# Side-chain preferences of a minibinder against a hemerythrin-like domain

The surface covered by the binder comprised the N-terminal loop of a hemerythrin-like domain-containing protein, the helix following it, and part of a helix near the C-terminus. It presented aromatic and aliphatic side chains bordered by charged ones.

Target sequence: MKTILDFEQWPLDLLIDYALKIHHRSIREDGPEILDLLQRVAQVHKDDVPDLQKVADHFRNSLADLDMHLQKEENILFPFCLEMYEAYREGEQAPSFHCGSVQGPISVMMAEHADETERHQRIAQLTNDYTTPEDADEDYREAMRLLKDFRLRLEEHTRVENEVIFPMAMQVEMACR

Starting sequence of the 71-residue minibinder: MSDMVEDGVEVVRFARDLPPEIINNVILAVARLMRLNGASRDEAREFADVLLEDFKGLPEAVPILKEFRNQ

Structure prediction before any mutation:
């Protein structure tokens, strides 16, 4: 009998630590290696699978946008959320966010998540849902497997932030005002 | 210990003073994501072995860690 995952029971500081150590680290470390493999595979297959270059271009743009996105969370939003949460736990007045409320920055982060979700749907379409021909070389099969796994992890990252972390951060902010 | 295993262990240890049901939930979530992140059999075993020692007094964590260890 398995325990059902219930992130909503987790405290905000644990949720942020989980997102940073599990999801952000994974994106930053795996993304460039997947891109390098994908660019090599796209070059090898430029004549028989020209759509792979489009896939590589989309993925490169995804990593660039994700780098900026993660930096905003890591350097601005999450440190403030942690400071707010500490004040909330101690019954103190929370510090003011630079632009008034976390709601504005959270809305921007959620819009960026939606843009990435749409982009990775485009990548799935271009690859026919990450399929390869029966006689595909090992690198091509590996690139598709890694790209699919990357999308699954990105979707989990987005879900935990959009559905749990961000709503909880806004609730903590309201409770501390 | 690989960075993936170290980060996973640190997240679970962050939760060590929380109620047992939350600790079990964290172990399950981290183990699931380590699998998606491509954890090797050796990495899975190292993660589980470290945490089995840490949480041997928490009976519901033991089956979760043993299952992950053996996949």
């Amino acid at each position: 009998m398995k325990t059902i995952l219930d992130f909503e029971q987790w405290p905000l500081d644990l949720l942020i630590d989980y997102a940073l150590k599990i999801h952000h680290r994974s994106i930053r470390e795996d993304g460039p290696e997947i891109l390098d493999l994908l660019q090599r595979v796209a070059q090898v297959h430029k004549d028989d699978v020209p759509d792979l270059q489009k896939v590589a271009d989309h993925f490169r743009n995804s990593l660039a946008d994700l780098d900026m996105h993660l930096q905003k969370e890591e350097n601005i939003l999450f440190p403030f959320c942690l400071e707010m949460y500490e004040a909330y736990r101690e019954g103190e007045q929370a510090p003011s966010f630079h632009c008034g409320s976390v709601q504005g920055p959270i809305s921007v982060m959620m819009a960026e998540h939606a843009d990435e979700t749409e982009r990775h749907q485009r990548i799935a379409q271009l690859t026919n849902d990450y399929t390869t021909p029966e006689d595909a070389d090992e690198d091509y099969r590996e690139a598709m497997r890694l790209l699919k796994d990357f999308r699954l992890r990105l979707e989990e990252h987005t879900r935990v932030e959009n559905e749990v972390i961000f709503p909880m951060a806004m609730q903590v902010e309201m409770a501390c005002r | 210990m690989s960075d993936m295993v170290e980060d996973g262990v640190e997240v679970v240890r962050f939760a060590r003073d929380l109620p047992p049901e939350i600790i079990n939930n964290v172990i399950l979530a981290v183990a699931r994501l380590m699998r998606l992140n491509g954890a090797s059999r050796d990495e899975a075993r190292e993660f589980a072995d470290v945490l089995l020692e840490d949480f041997k007094g928490l009976p519901e964590a033991v089956p979760i860690l043993k299952e992950f260890r053996n996949q």

Every structure and outcome described here came from computational prediction, and none was measured in an assay. Each trial was made on the best design so far, termed the baseline, and compared with it.

## The periphery

The first trial made the replacement P63E in binder helix 4, where the proline had no persistent target contact. The modeled complex suggested that it tightened binding, and it entered the baseline. E63 made no lasting contact either, but binder N24 now packed against target T3 and binder E60 hydrogen-bonded to that threonine, so the benefit was probably indirect.

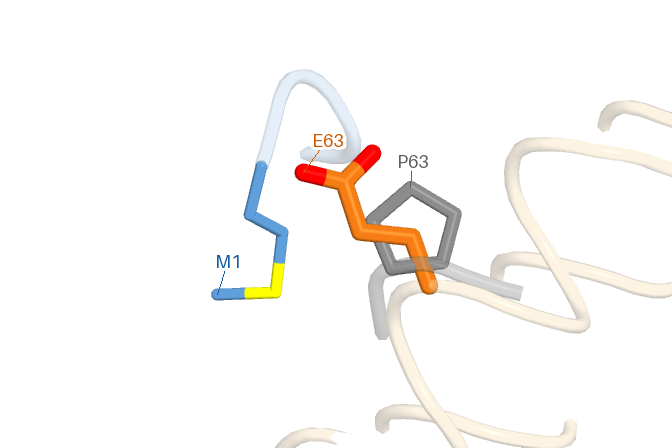
P63E near target M1, with the old side chain in gray, the new one in orange and the target in blue. The close-ups each come from a single predicted structure, whose polar contacts are dashed; the text counts only contacts that most of the models share.

L18Y/E63Y altered position 63 again, along with a binder loop leucine that rested on target P11. The variant showed far poorer predicted binding. Binder Y18 retained P11 and hydrogen-bonded to target D13, while Y63 only grazed target M1. Binder N24 and L36 lost their packing against target T3 and R153, respectively, which may have outweighed the new bond. Neither tyrosine could be blamed individually.

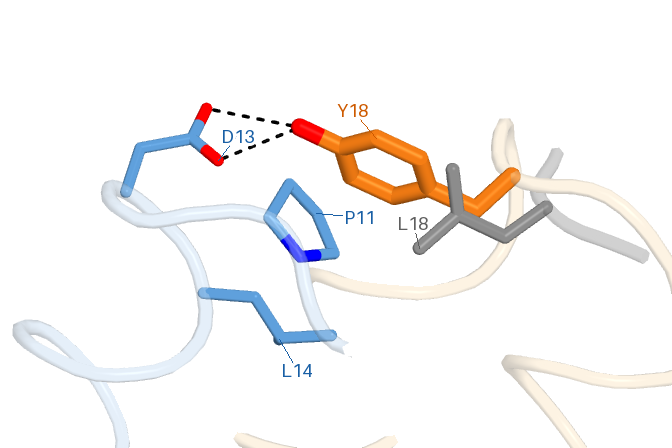
L18Y with target P11, D13 and L14.

## The contact face of helix 2

V26W enlarged a binder valine that lay against target W10 and L14. The change was predicted to hurt binding severely. No reliable binding pose emerged, plausibly because an indole could not fit the space occupied by valine.

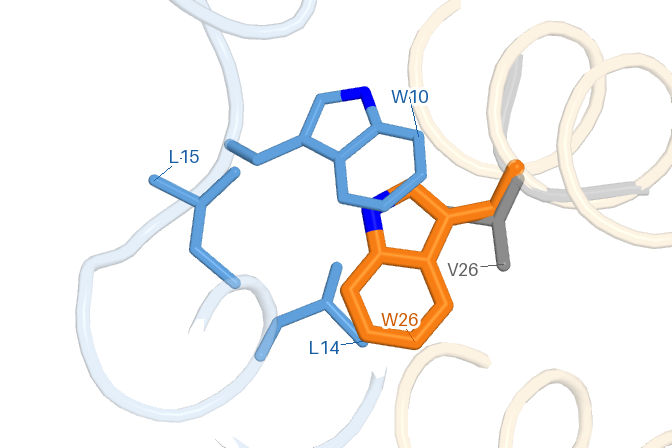
V26W superimposed on the baseline pose, with target W10, L14 and L15.

L28T/A29V replaced a leucine touching target T3 and an alanine nestled among target L5, F7, W10 and Y18. Once the pair was introduced, the modeled interaction weakened greatly. T28 had no stable partner, V29 kept only the aromatic contacts, and binder N25 lost target I4 and L5 while gaining contacts with D6. Binder N24 also left target T3. The hold on the target's N-terminal loop appeared disturbed, although either replacement could have been responsible.

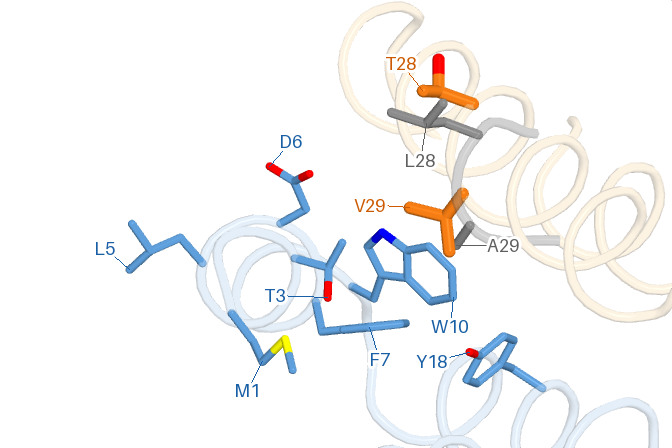
L28T/A29V with target residues including T3, L5, F7, W10 and Y18.

N37Y replaced an asparagine that packed against target R153 and hydrogen-bonded to it. The modeled complex indicated much looser binding than the baseline. The tyrosine contacted target I22, S26 and R153, and exchanged the R153 hydrogen bond for bonds to target H23 and the I22 backbone. These added contacts did not explain the loss, though a rigid ring may have suited this polar edge poorly.

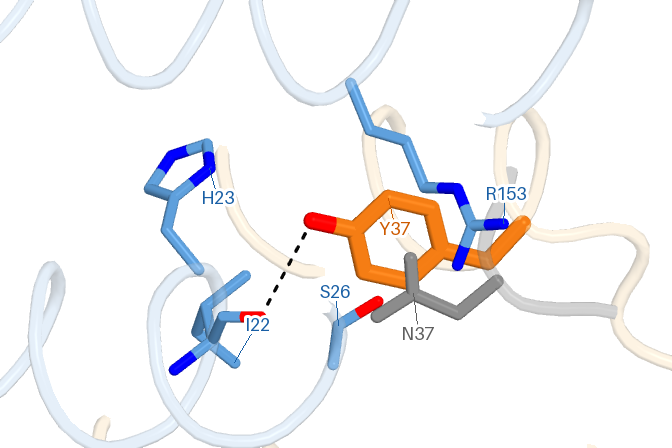
N37Y with target I22, H23, S26 and R153.

N25W removed an asparagine that hydrogen-bonded to target W10 and the backbone of I4 and D6, while packing against L5 and W10. The variant showed far poorer computed binding. The binder adopted a different pose, with W25 against target L14, D17, Y18 and K21. A small amide can both donate and accept hydrogen bonds, and tryptophan probably could not anchor the loop in the same way.

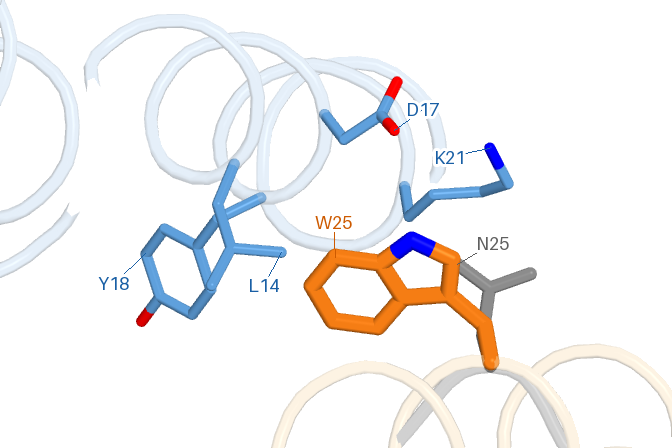
N25W with target L14, D17, Y18 and K21, the earlier binder superimposed on the variant's pose.

The neighboring replacement, N24T, altered a residue that leaned on target T3. The change hurt predicted binding. T24 made no steady contact, binder E60 lost its hydrogen bonds to T3, and binder V26 parted from target L14. The shorter, branched threonine may have been unable to support the contacts around T3.

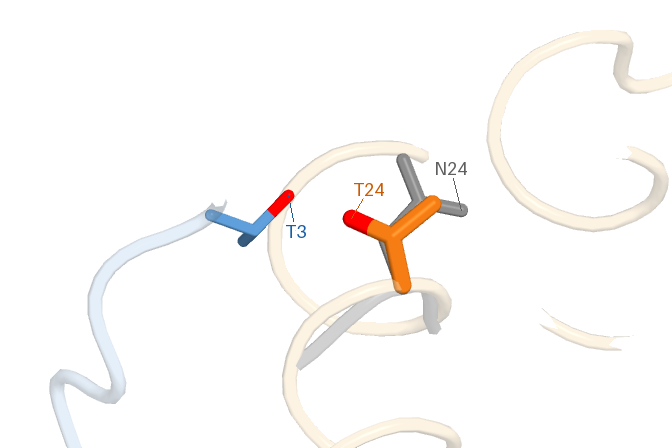
N24T beside target T3.

L33Q placed an amide where leucine had packed against target I22 and R153. With this replacement the modeled interaction strengthened, and it joined P63E in the baseline. Q33 lay against target I22, H23 and E156 and hydrogen-bonded to E156. Glutamine seemed to suit this boundary, preserving nonpolar packing while offering the carboxylate a partner.

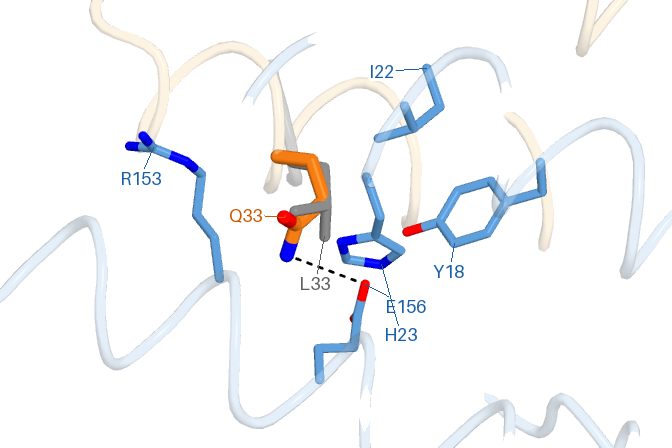
L33Q with target Y18, I22, H23, R153 and E156.

## Helix 1, the adjoining loop and helix 2

V11R introduced a charge in binder helix 1, where valine sat against target Y18, K21 and I22. Modeling suggested that it loosened binding drastically, and the binder could not be placed with confidence. A long cationic side chain was probably ill suited to a compact, largely nonpolar site beside a lysine.

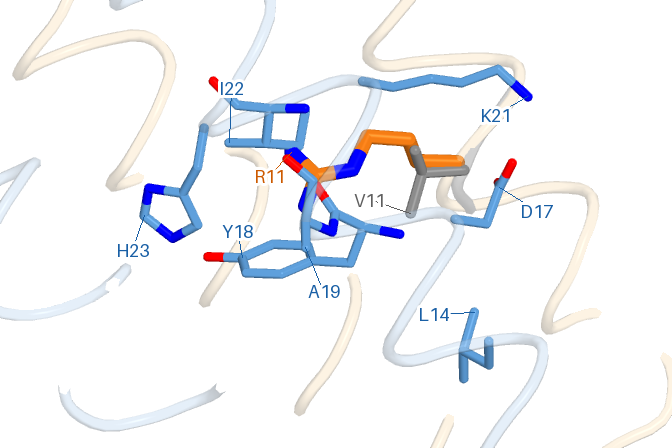
V11R superimposed on the baseline pose, with target residues including Y18, K21 and I22.

D17N neutralized a binder loop aspartate that had no regular contact with the target. The variant showed essentially unchanged predicted binding and was not carried forward. The asparagine likewise found no partner, which suggested that this charge mattered little to the interface.

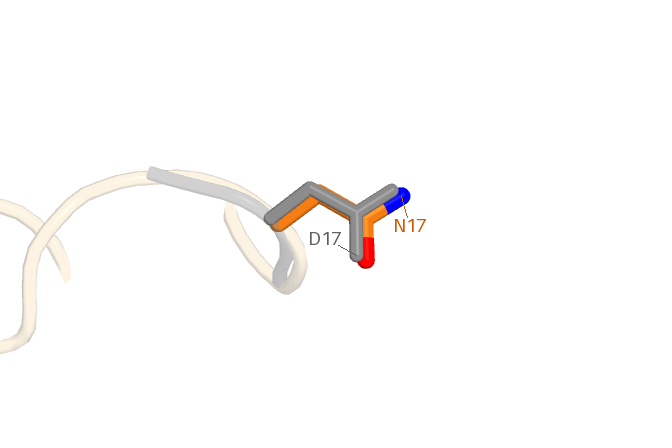
Binder D17N, with no target residue near enough to be drawn.

V11M returned to the valine contacting target Y18, K21 and I22, this time preserving hydrophobicity. The change was computed to hurt binding greatly. Methionine touched target L14, D17 and Y18 but no longer K21 or I22, implying that the site depended on shape as well as nonpolar character.

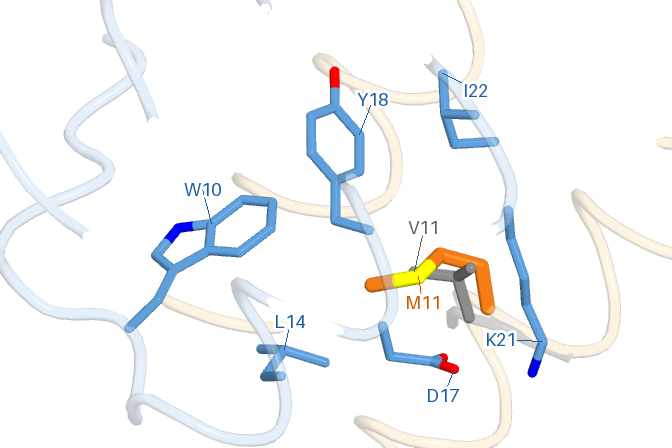
V11M with target W10, L14, D17, Y18, K21 and I22.

In helix 2, A29W/L36D replaced the alanine among target L5, F7, W10 and Y18, and a leucine that contacted target D149, L152 and R153, with a backbone hydrogen bond to R153. Once both were introduced, the predicted interaction weakened sharply, leaving no trustworthy pose. Tryptophan may have crowded the aromatic cluster, or aspartate may have lost packing and repelled D149; the trial did not separate these possibilities.

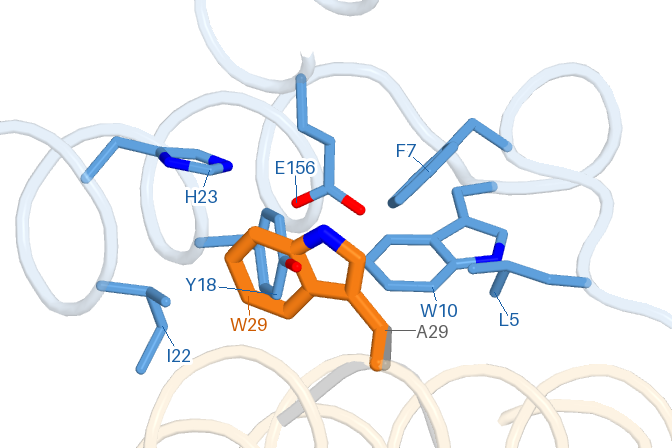
A29W superimposed on the baseline pose, with target residues including L5, F7, W10 and Y18.

V11M/V30W enlarged two binder valines that shared target Y18 and I22, the first also touching K21. The modeled complex pointed to much looser binding. M11 lay against target W10, L14 and Y18, and W30 against K21 and I22. Binder D7, E10 and F14 lost packing with target R25, K21 and D17, respectively, consistent with a displaced helix 1. Because V11M had fared very poorly alone, the contribution of V30W remained unclear.

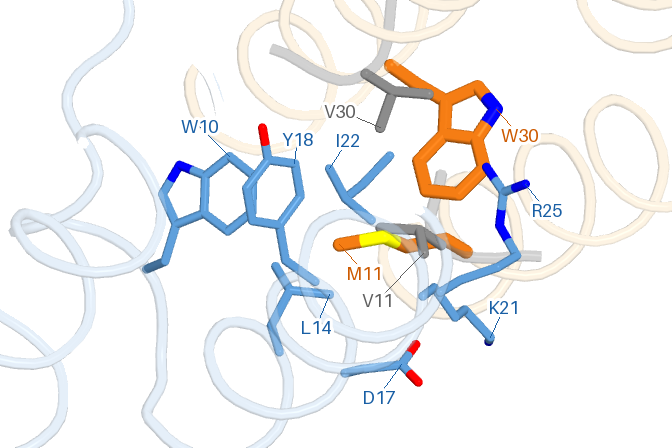
V11M/V30W with target residues including W10, L14, Y18, K21 and I22.

V11S put a smaller, polar residue in the valine's site against target Y18, K21 and I22. The variant showed poorer predicted binding, though the loss was milder than with arginine or methionine. Serine retained only I22, and binder E10 lost its salt bridge to target K21. Underfilling this site apparently cost less than inserting a long side chain.

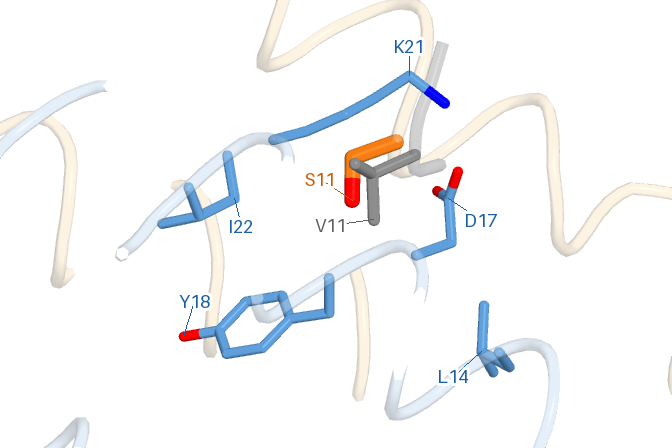
V11S with target L14, D17, Y18, K21 and I22.

F14H/N37R replaced a helix 1 phenylalanine lying across target D13, L14 and D17, and the helix 2 asparagine bonded to target R153. The change helped predicted binding and was retained. H14 preserved the ring's packing and hydrogen-bonded to both aspartates. R37 packed against target S26 and R153 and formed salt bridges with target E29 and D30. These pairings probably outweighed the nearby positive charge of R153 and two lost contacts, from binder E10 to target K21 and from binder V26 to target L14. Neither replacement was tested alone, so the credit belonged to the pair.

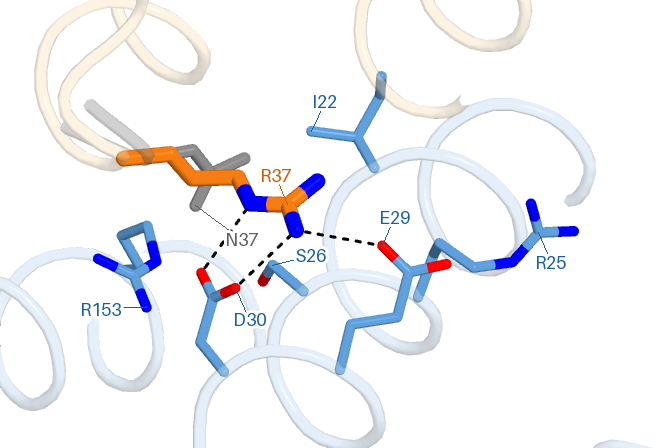
N37R with target residues including S26, E29, D30 and R153.

## The whole interface

The best design carried F14H/L33Q/N37R/P63E. It was predicted to bind far better than the start, with a confidently modeled interface.

Final sequence: MSDMVEDGVEVVRHARDLPPEIINNVILAVARQMRLRGASRDEAREFADVLLEDFKGLPEAVEILKEFRNQ

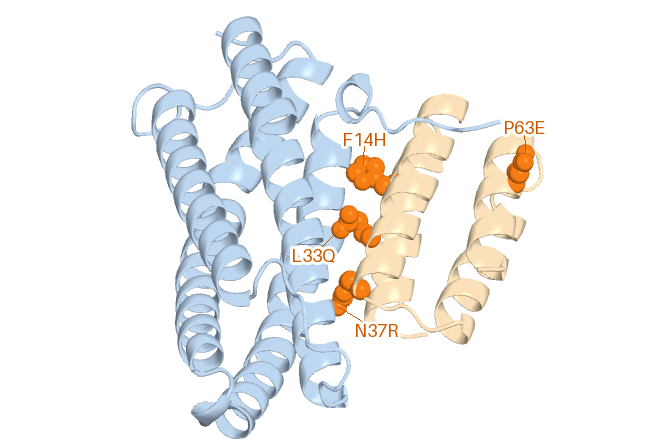
The final complex, with the target in pale blue, the binder in pale orange and side chains differing from the start as orange spheres.

The predictions favored compact nonpolar residues at binder positions 11, 26, 29 and 30, facing the target patch around W10, L14, Y18 and I22. Single replacements supported valine at 11 and 26, whereas A29 and V30 were varied only in pairs. Along the target's N-terminal loop, they favored asparagine at binder positions 24 and 25, with E63 apparently helping indirectly.

At the charged rim, the predictions favored complementary polar groups: glutamine at binder position 33 for target E156 and, taken together, histidine at 14 for target D13 and D17 and arginine at 37 for target E29 and D30. They disfavored long or bulky side chains in the central patch, serine at 11, threonine at 24, tryptophan at 25 and tyrosine at 37, even where such replacements created new contacts.